# Designing a minibinder against a DUF177 domain-containing protein

The target is a DUF177 domain-containing protein from a Parachlamydiaceae bacterium.

Target sequence: MDERFKIFFEHLHDGGTETIDITCDPAFLEVSEEALFFTKPVKISGEAYLTDETLILHLNIATTASILCSICNAPVEVAIELTNFYHTEQIEEIKNGCFNYQEAVREAVLLEVPAFAECHEGNCPDRKVITQFLKKPTSAKNDGHQPFADINLDQFKL

Starting minibinder: SLEEIYEMLKKRADEIDRENKATPENFAALKEIRAILREITAILEDQIAAAAAAGDDEEELRRLQKLHLETIFLYNSVYDLLLRFFRQ

Structure prediction before any mutation:
Amino acid sequence: MDERFKIFFEHLHDGGTETIDITCDPAFLEVSEEALFFTKPVKISGEAYLTDETLILHLNIATTASILCSICNAPVEVAIELTNFYHTEQIEEIKNGCFNYQEAVREAVLLEVPAFAECHEGNCPDRKVITQFLKKPTSAKNDGHQPFADINLDQFKL
Amino acid sequence: SLEEIYEMLKKRADEIDRENKATPENFAALKEIRAILREITAILEDQIAAAAAAGDDEEELRRLQKLHLETIFLYNSVYDLLLRFFRQ
């Protein structure tokens, strides 16, 4: 078990924070397939602190994944960047005063891997070949999967 | 207001949690809610820093800090929902 992922919360008394700044081999993500593997170390930076009897991890996590182009299956490198990632744990539910955040980071990174990627920054050369064979898409082009598109946060930014 | 946006997101997340179905629609909605909550936390961090630096309205600072913490907890709850649905 990698000690770098351990937070000992008895060290966080009285509003103290623990700074996190580690870079690690992506092996802990436990994924290495032709369709998905990670090509750069995982950089994790941020802090851990206690508030209201809760351990809070506030992290920025970055790596690069290789996935297959959705059109031509060539490998595509995709930057995976999680900014302002938060994880919370109730102190009373943590045994032995130690929380290992490795699994939280692993799951967060894997959730950020896109389901769709296209090589050449969205300009796959084989797109023209495929579109010659497509007469009319049968799926609805309506992107009704964006129920919050009307939310505008710009008015709150300083 | 950010509070109103927070409450709208919380209501929708609670509805999806209660439904407890890992449909593509529910998964996409949770991902969008998480993304918005992430932006709200960043905005609140900037507002808190500015209010603390100004030092002239302790009630506003306390309000922002409370909302920031609530937003973090909601973010974590939505993240846990996403994991639960992803494992299905």
């Amino acid at each position: 078990m990698d000690e770098r992922f351990k937070i000992f919360f008895e060290h966080l008394h009285d509003g103290g924070t623990e700074t996190i700044d580690i870079t690690c081999d992506p092996a802990f993500l436990e994924v290495s397939e032709e369709a998905l593997f990670f090509t750069k170390p995982v950089k994790i930076s941020g802090e851990a602190y206690l508030t209201d009897e809760t351990l809070i991890l506030h992290l920025n996590i970055a790596t690069t994944a290789s996935i297959l182009c959705s059109i031509c299956n060539a490998p595509v490198e995709v930057a995976i960047e999680l900014t302002n990632f938060y994880h919370t744990e109730q102190i009373e539910e943590i045994k032995n005063g130690c929380f290992n955040y490795q699994e939280a980071v692993r799951e967060a990174v894997l959730l950020e891997v896109p389901a769709f990627a296209e090589c050449h920054e969205g300009n796959c050369p084989d797109r023209k070949v495929i579109t010659q064979f497509l007469k009319k898409p049968t799926s609805a082009k309506n992107d009704g999967h964006q129920p919050f598109a009307d939310i505008n946060l710009d008015q709150f930014k300083l | 207001s950010l509070e109103e946006i927070y409450e709208m997101l919380k209501k929708r997340a609670d509805e999806i949690d209660r439904e407890n179905k890992a449909t593509p629609e529910n998964f996409a909605a949770l991902k969008e809610i998480r993304a918005i909550l992430r932006e709200i936390t960043a905005i609140l961090e900037d507002q808190i820093a500015a209010a603390a630096a100004a030092g002239d309205d302790e009630e506003e600072l306390r309000r922002l800090q409370k909302l920031h913490l609530e937003t973090i907890f909601l973010y974590n709850s939505v993240y846990d929902l996403l994991l639960r649905f992803f494992r299905q």

All structures and binding outcomes here are model predictions, and experiments might show something different.

## Trial 1: Q47N

Binder Gln47, in helix 2, hydrogen-bonds to the backbone of target Phe156 and packs against Leu158. The Q47N variant is predicted to associate as readily as the starting design, which remains the current lead. Asparagine keeps both contacts, so a shorter amide apparently suffices.

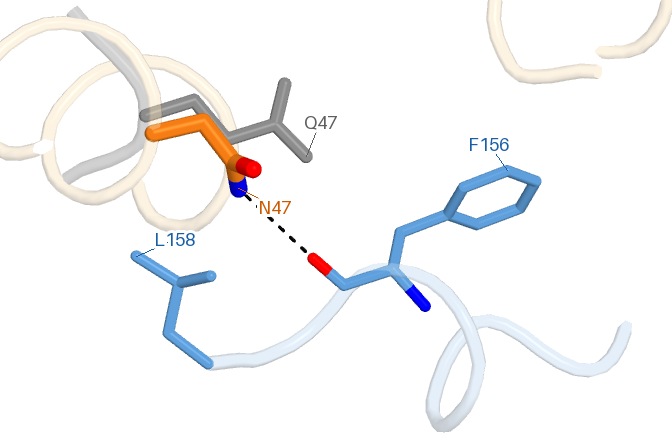
Q47N beside target Phe156 and Leu158, with the old side chain gray, the new one orange and target residues blue. In every panel, a dashed line is a polar contact in that particular model; the text follows the consensus of the predictions, so the two can differ.

## Trial 2: S1L+L2N+R34Y+E39Y

Binder Ser1 grazes target Phe156 and Leu2 rests against it, while Arg34 pairs with target Glu112 and Glu39 lies against target Leu153. Together, the edits are predicted to be detrimental to binding. No reliable pose emerges; losing a nonpolar contact and a salt bridge could both contribute.

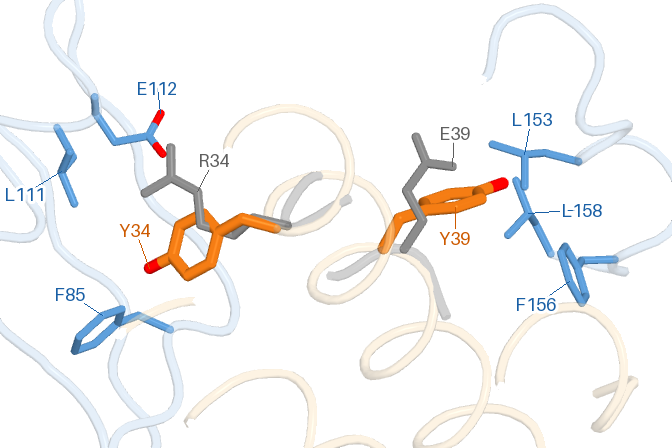
E39Y and R34Y with target Leu111, Glu112, Leu153 and Phe156.

## Trial 3: L2I+E25Y+I72R

Binder Leu2, Glu25 and Ile72 touch target Phe156, His145 and Tyr86, respectively. In the model, this variant looks like a far worse binder than the current lead. Its placement is uncertain, but crowding a long, charged arginine into a nonpolar contact is one possible cause.

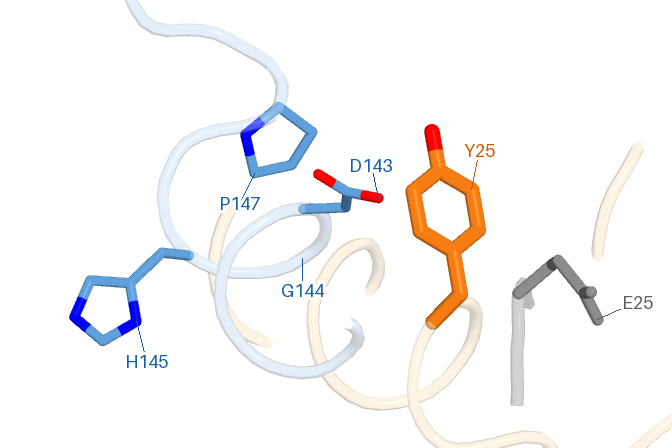
E25Y near target Asp143, Gly144, His145 and Pro147.

## Trial 4: I40E+F86M

Binder Ile40 packs against target Leu153, and binder Phe86 against target Leu111. Introduced into the current lead, the pair produces no net change in predicted binding and is not kept. Glu40 only brushes Leu153, while Met86 preserves the Leu111 contact, suggesting that an aromatic ring is unnecessary there.

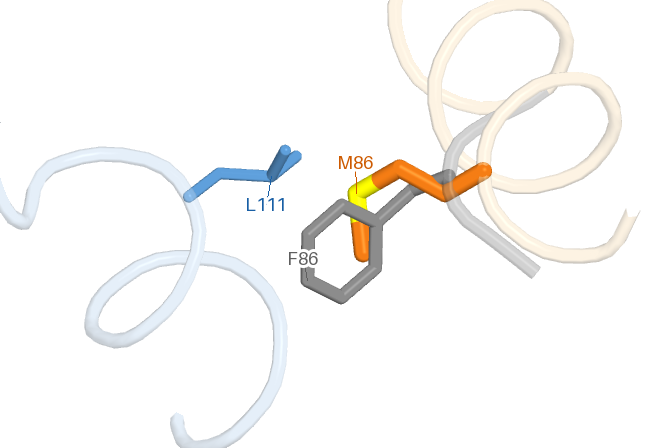
F86M beside target Leu111.

## Trial 5: I72E+Y79R

In helix 3, binder Ile72 rests on target Tyr86. Binder Tyr79 contacts target Phe85, Ala108 and Leu111 and hydrogen-bonds to the backbones of Ala104 and Ala108. Under these edits, predicted affinity falls sharply. There is no dependable pose, but both edits bring charges to largely nonpolar contacts, where shedding water is probably costly.

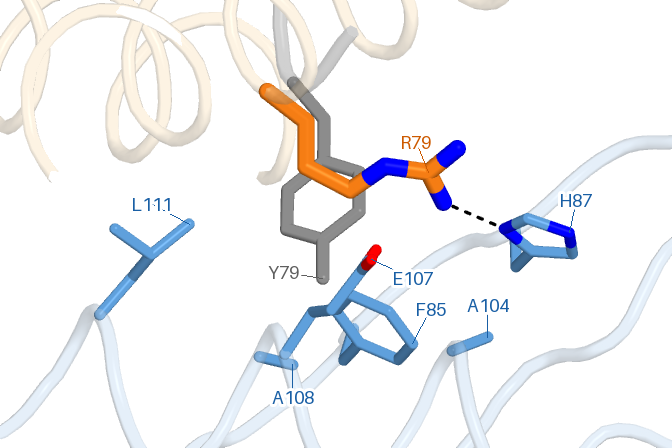
Y79R among target Phe85, Ala104, Ala108 and Leu111.

## Trial 6: R12M

Binder Arg12, in helix 1, lies against target Phe148. Modelled binding holds steady, and the current lead stays. Methionine makes the same contact, which suggests that it does not depend on positive charge.

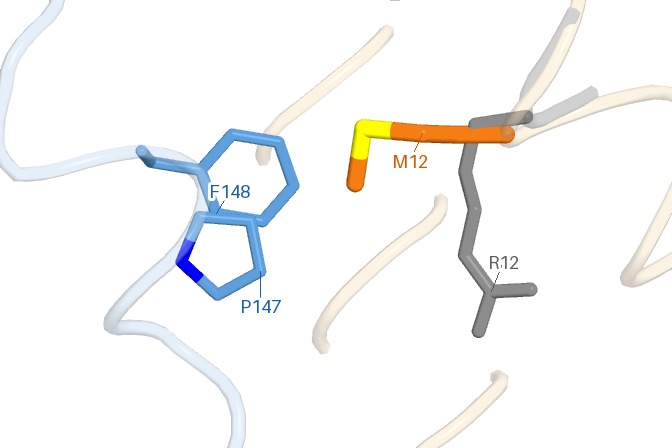
R12M with target Pro147 and Phe148.

## Trial 7: R87Y

Binder Arg87, at the end of helix 3, forms a salt bridge with target Glu107. The R87Y variant is predicted to associate more readily and becomes the current lead. Tyrosine hydrogen-bonds to the same glutamate, perhaps keeping a polar link with a less flexible side chain.

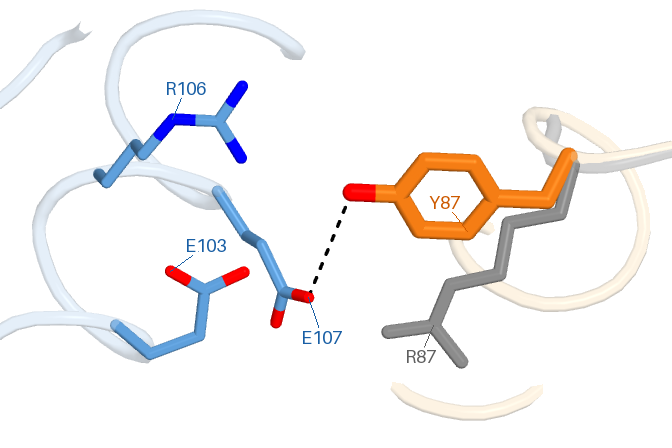
R87Y near target Glu103, Arg106 and Glu107.

## Trial 8: R12D

Binder Arg12 still rests against target Phe148. Applied to the current lead, R12D is predicted to be neutral and is set aside. Even short, negative aspartate touches the ring, so this position seems permissive.

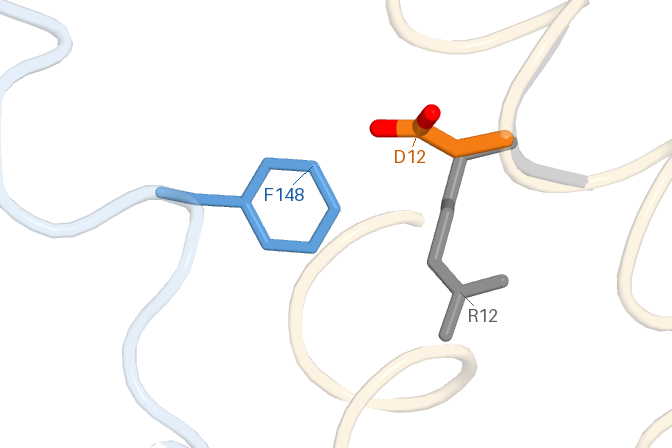
R12D beside target Phe148.

## Trial 9: L2K+E39R+I72G

Binder Leu2 contacts target Phe156, and Ile72 contacts target Tyr86. Binder Glu39 touches target Leu153 and now pairs with Lys157. The variant looks like a much worse binder in the prediction. Without a trustworthy pose, every edit is suspect: Lys2 puts charge by a ring, Arg39 could repel Lys157, and Gly72 may loosen its helix.

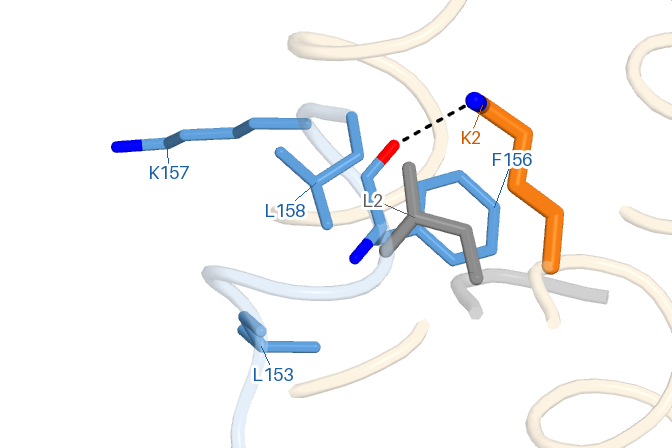
L2K near target Leu153, Phe156, Lys157 and Leu158.

## Trial 10: Y75Q

Binder Tyr75, in helix 3, packs against target Phe85 and Tyr86. Y75Q produces a predicted gain in binding and is carried forward. Glutamine still touches Tyr86 and adds a hydrogen bond to its backbone, plausibly satisfying an exposed strand edge. Binder Lys31 and Arg38 also gain hydrogen bonds to the target.

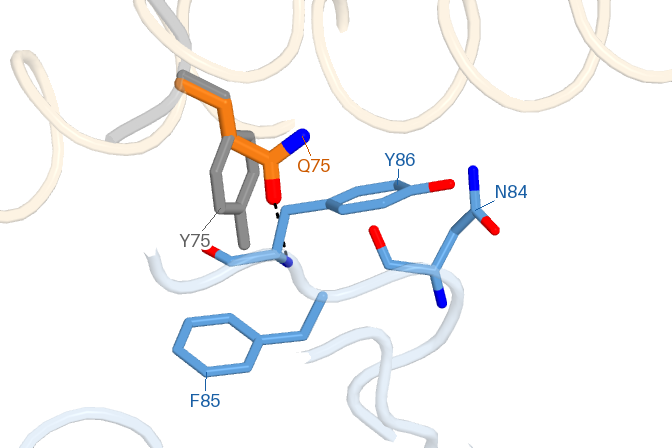
Y75Q alongside target Asn84, Phe85 and Tyr86.

## Trial 11: M8R+R38G+A42F

Binder Met8 touches target Ile151, and Ala42 grazes target Asn84. Binder Arg38 contacts the target from Leu82 to Asn84 and pairs with Glu112. Under these edits, computed affinity goes up, and all are kept.

Arg8 forms a salt bridge with target Asp150 and a hydrogen bond to the Pro147 backbone, while Phe42 packs against target His58 and Asn84. Gly38 makes little contact, but may leave room for binder Arg34, which now bonds to the backbones of target Thr83 and Asn84. The credit cannot be divided among the edits.

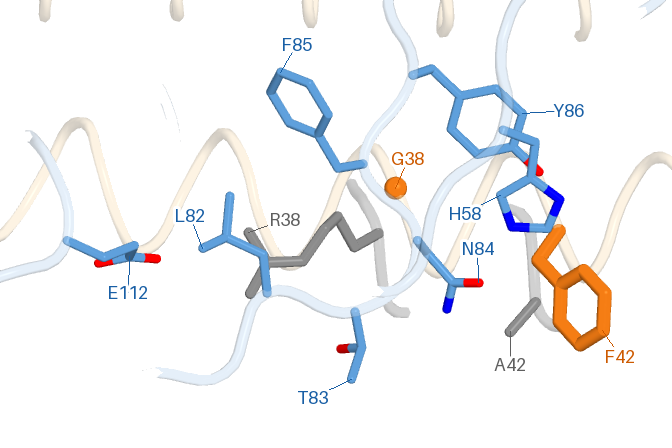
R38G and A42F with target His58, Thr83, Asn84 and Glu112.

## Trial 12: L9V+L82F

Binder Leu9 sits against target Phe148, and binder Leu82 against target Leu111. Predicted binding deteriorates greatly versus the current lead. Both replacements keep their partners, so the contacts do not explain a drop this large. Altered helix packing is possible, since binder Phe27 and Lys31 lose their hold on Leu111.

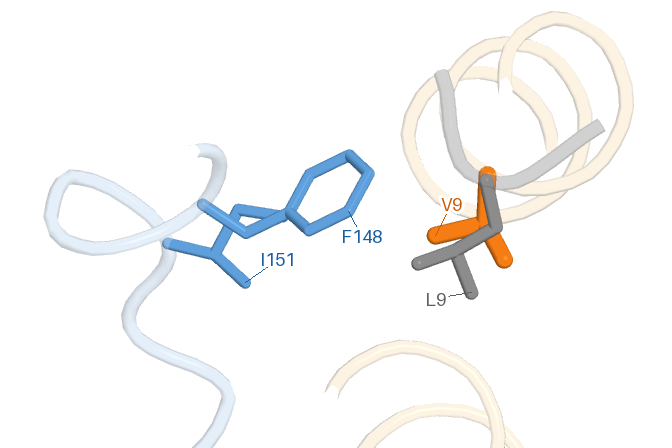
L9V beside target Phe148 and Ile151.

## Trial 13: I72A+N76T

Binder Ile72 packs against target Ile56 and Tyr86, and Asn76 hydrogen-bonds to target Thr88. The variant is predicted to associate more readily and becomes the current lead.

Ala72 makes only light contact, while Thr76 bonds to both the side chain and backbone of Thr88. Binder His68 gains target Tyr49, and Leu69 gains target Thr54, though the Tyr87 hydrogen bond is lost. Smaller side chains may let helix 3 settle against the sheet. The earlier losses involving position 72 may thus reflect charge, glycine's flexibility or accompanying edits more than a need for isoleucine.

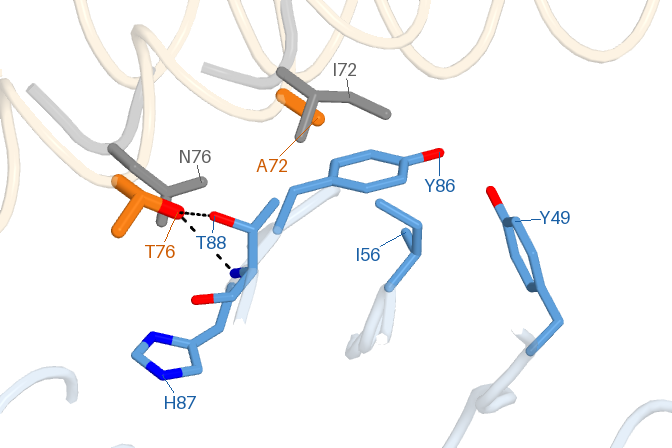
N76T and I72A with target Tyr49, Ile56, Tyr86 and Thr88.

## Trial 14: S1D+A29D+D46S+F73K

Binder Ser1, Ala29 and Asp46 only graze target Phe156, Phe148 and Leu158, respectively. Binder Phe73 lies on target Thr54, Thr88 and Gln90. The set is predicted to be beneficial and is carried forward.

Asp29 hydrogen-bonds to target His145, Lys73 retains only the Thr88 contact, and binder Tyr87 regains target Glu107. Asp1 and Ser46 remain marginal. The His145 bond may help, and lysine may suit its polar surroundings, but neither is tested alone.

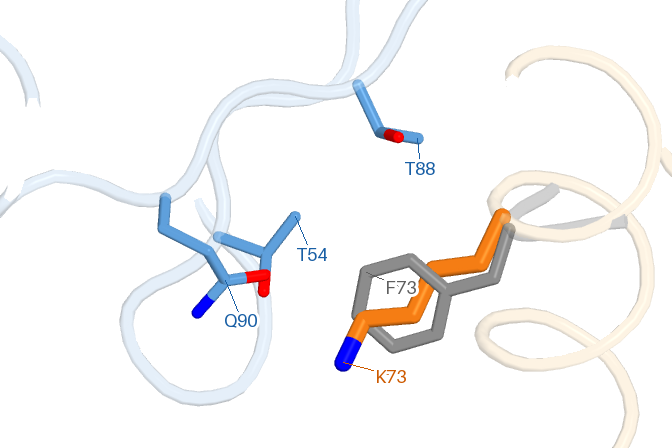
F73K near target Thr54, Thr88 and Gln90.

## Trial 15: K11R+R34Q+G38R+Y79T

Binder Lys11 has no steady partner, Arg34 bonds to the backbones of target Thr83 and Asn84, and Gly38 skims target Asn84 and Tyr86. Binder Tyr79 contacts target Phe85, Ala108 and Leu111. The variant looks like a worse binder in the model.

Arg38 recovers its salt bridge with target Glu112, and Arg11 stays unengaged. However, Gln34 loses the backbone bonds and Thr79 hardly reaches Leu111, losses that probably outweigh the restored bridge.

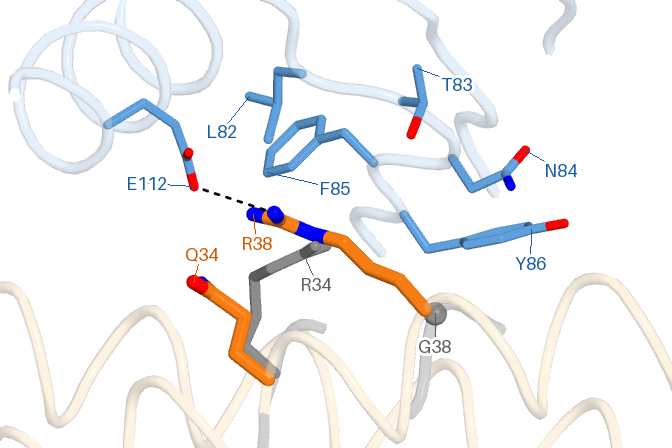
G38R and R34Q with target Thr83, Asn84, Phe85 and Glu112.

## Trial 16: I5A+L9Y+L69Y

Binder Ile5 touches target Ile151 and Phe156, Leu9 touches target Phe148, and Leu69 touches target Thr54. These edits produce a predicted loss in binding. Tyr9 adds target Ile151, and Tyr69 adds target Thr51, Asp52 and a hydrogen bond to Thr54, but Ala5 loses steady contact. That gap, or crowding by the tyrosines, may explain the decline.

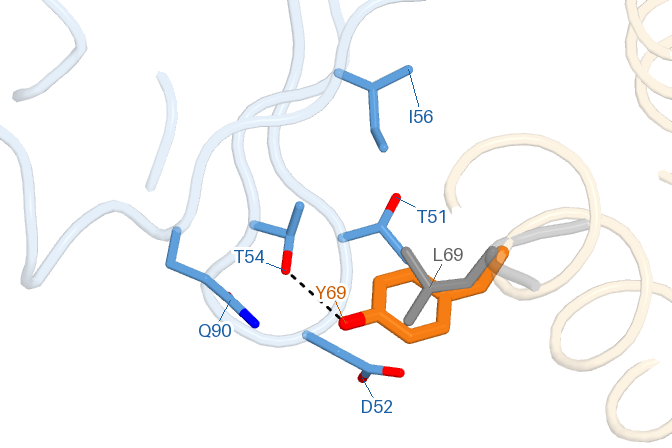
L69Y near target Thr51, Asp52 and Thr54.

## Trial 17: F42H

Binder Phe42 packs against target His58 and Asn84, and its backbone hydrogen-bonds to target Tyr86. Under F42H, predicted affinity holds steady, so phenylalanine stays. Histidine preserves these contacts, suggesting that either flat ring fits.

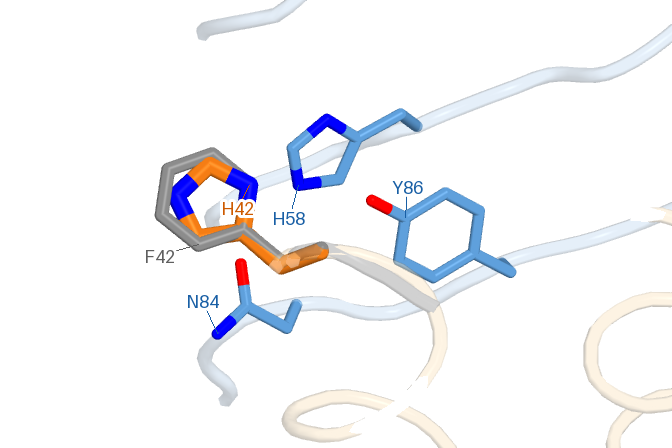
F42H with target His58, Asn84 and Tyr86.

## What the predictions favor

The best design comes from trial 14 and is predicted to bind far better than the start. It carries S1D+M8R+A29D+R38G+A42F+D46S+I72A+F73K+Y75Q+N76T+R87Y.

Final sequence: DLEEIYERLKKRADEIDRENKATPENFADLKEIRAILGEITFILESQIAAAAAAGDDEEELRRLQKLHLETAKLQTSVYDLLLRFFYQ

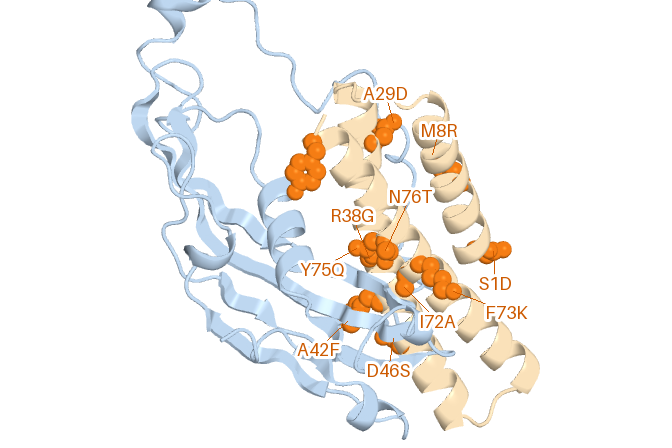
The final complex, with the target pale blue, the binder pale orange and side chains that differ from the start as orange spheres.

Along the target's loop from His145 to Phe156, the predictions favor nonpolar binder residues Leu2, Ile5 and Leu9 covering Phe148, Ile151 and Phe156. Binder Arg8 and Asp29 supply polar partners for target Asp150 and His145, while position 12 is tolerant.

Against the target's sheet, they favor hydrogen bonds to its backbone from binder Arg34, Gln75 and Thr76, a ring at binder position 42, and small residues at 38 and 72. At the target's helix, they favor binder Tyr79, Leu82 and a sizeable nonpolar residue at 86 around target Leu111, with binder Tyr87 reaching Glu107.

The predictions argue against charge at binder positions 2, 72 and 79, shrinking Ile5 or Tyr79, replacing Arg34, and altering Leu9 or Leu82. These warnings all come from combined edits, so each is tentative.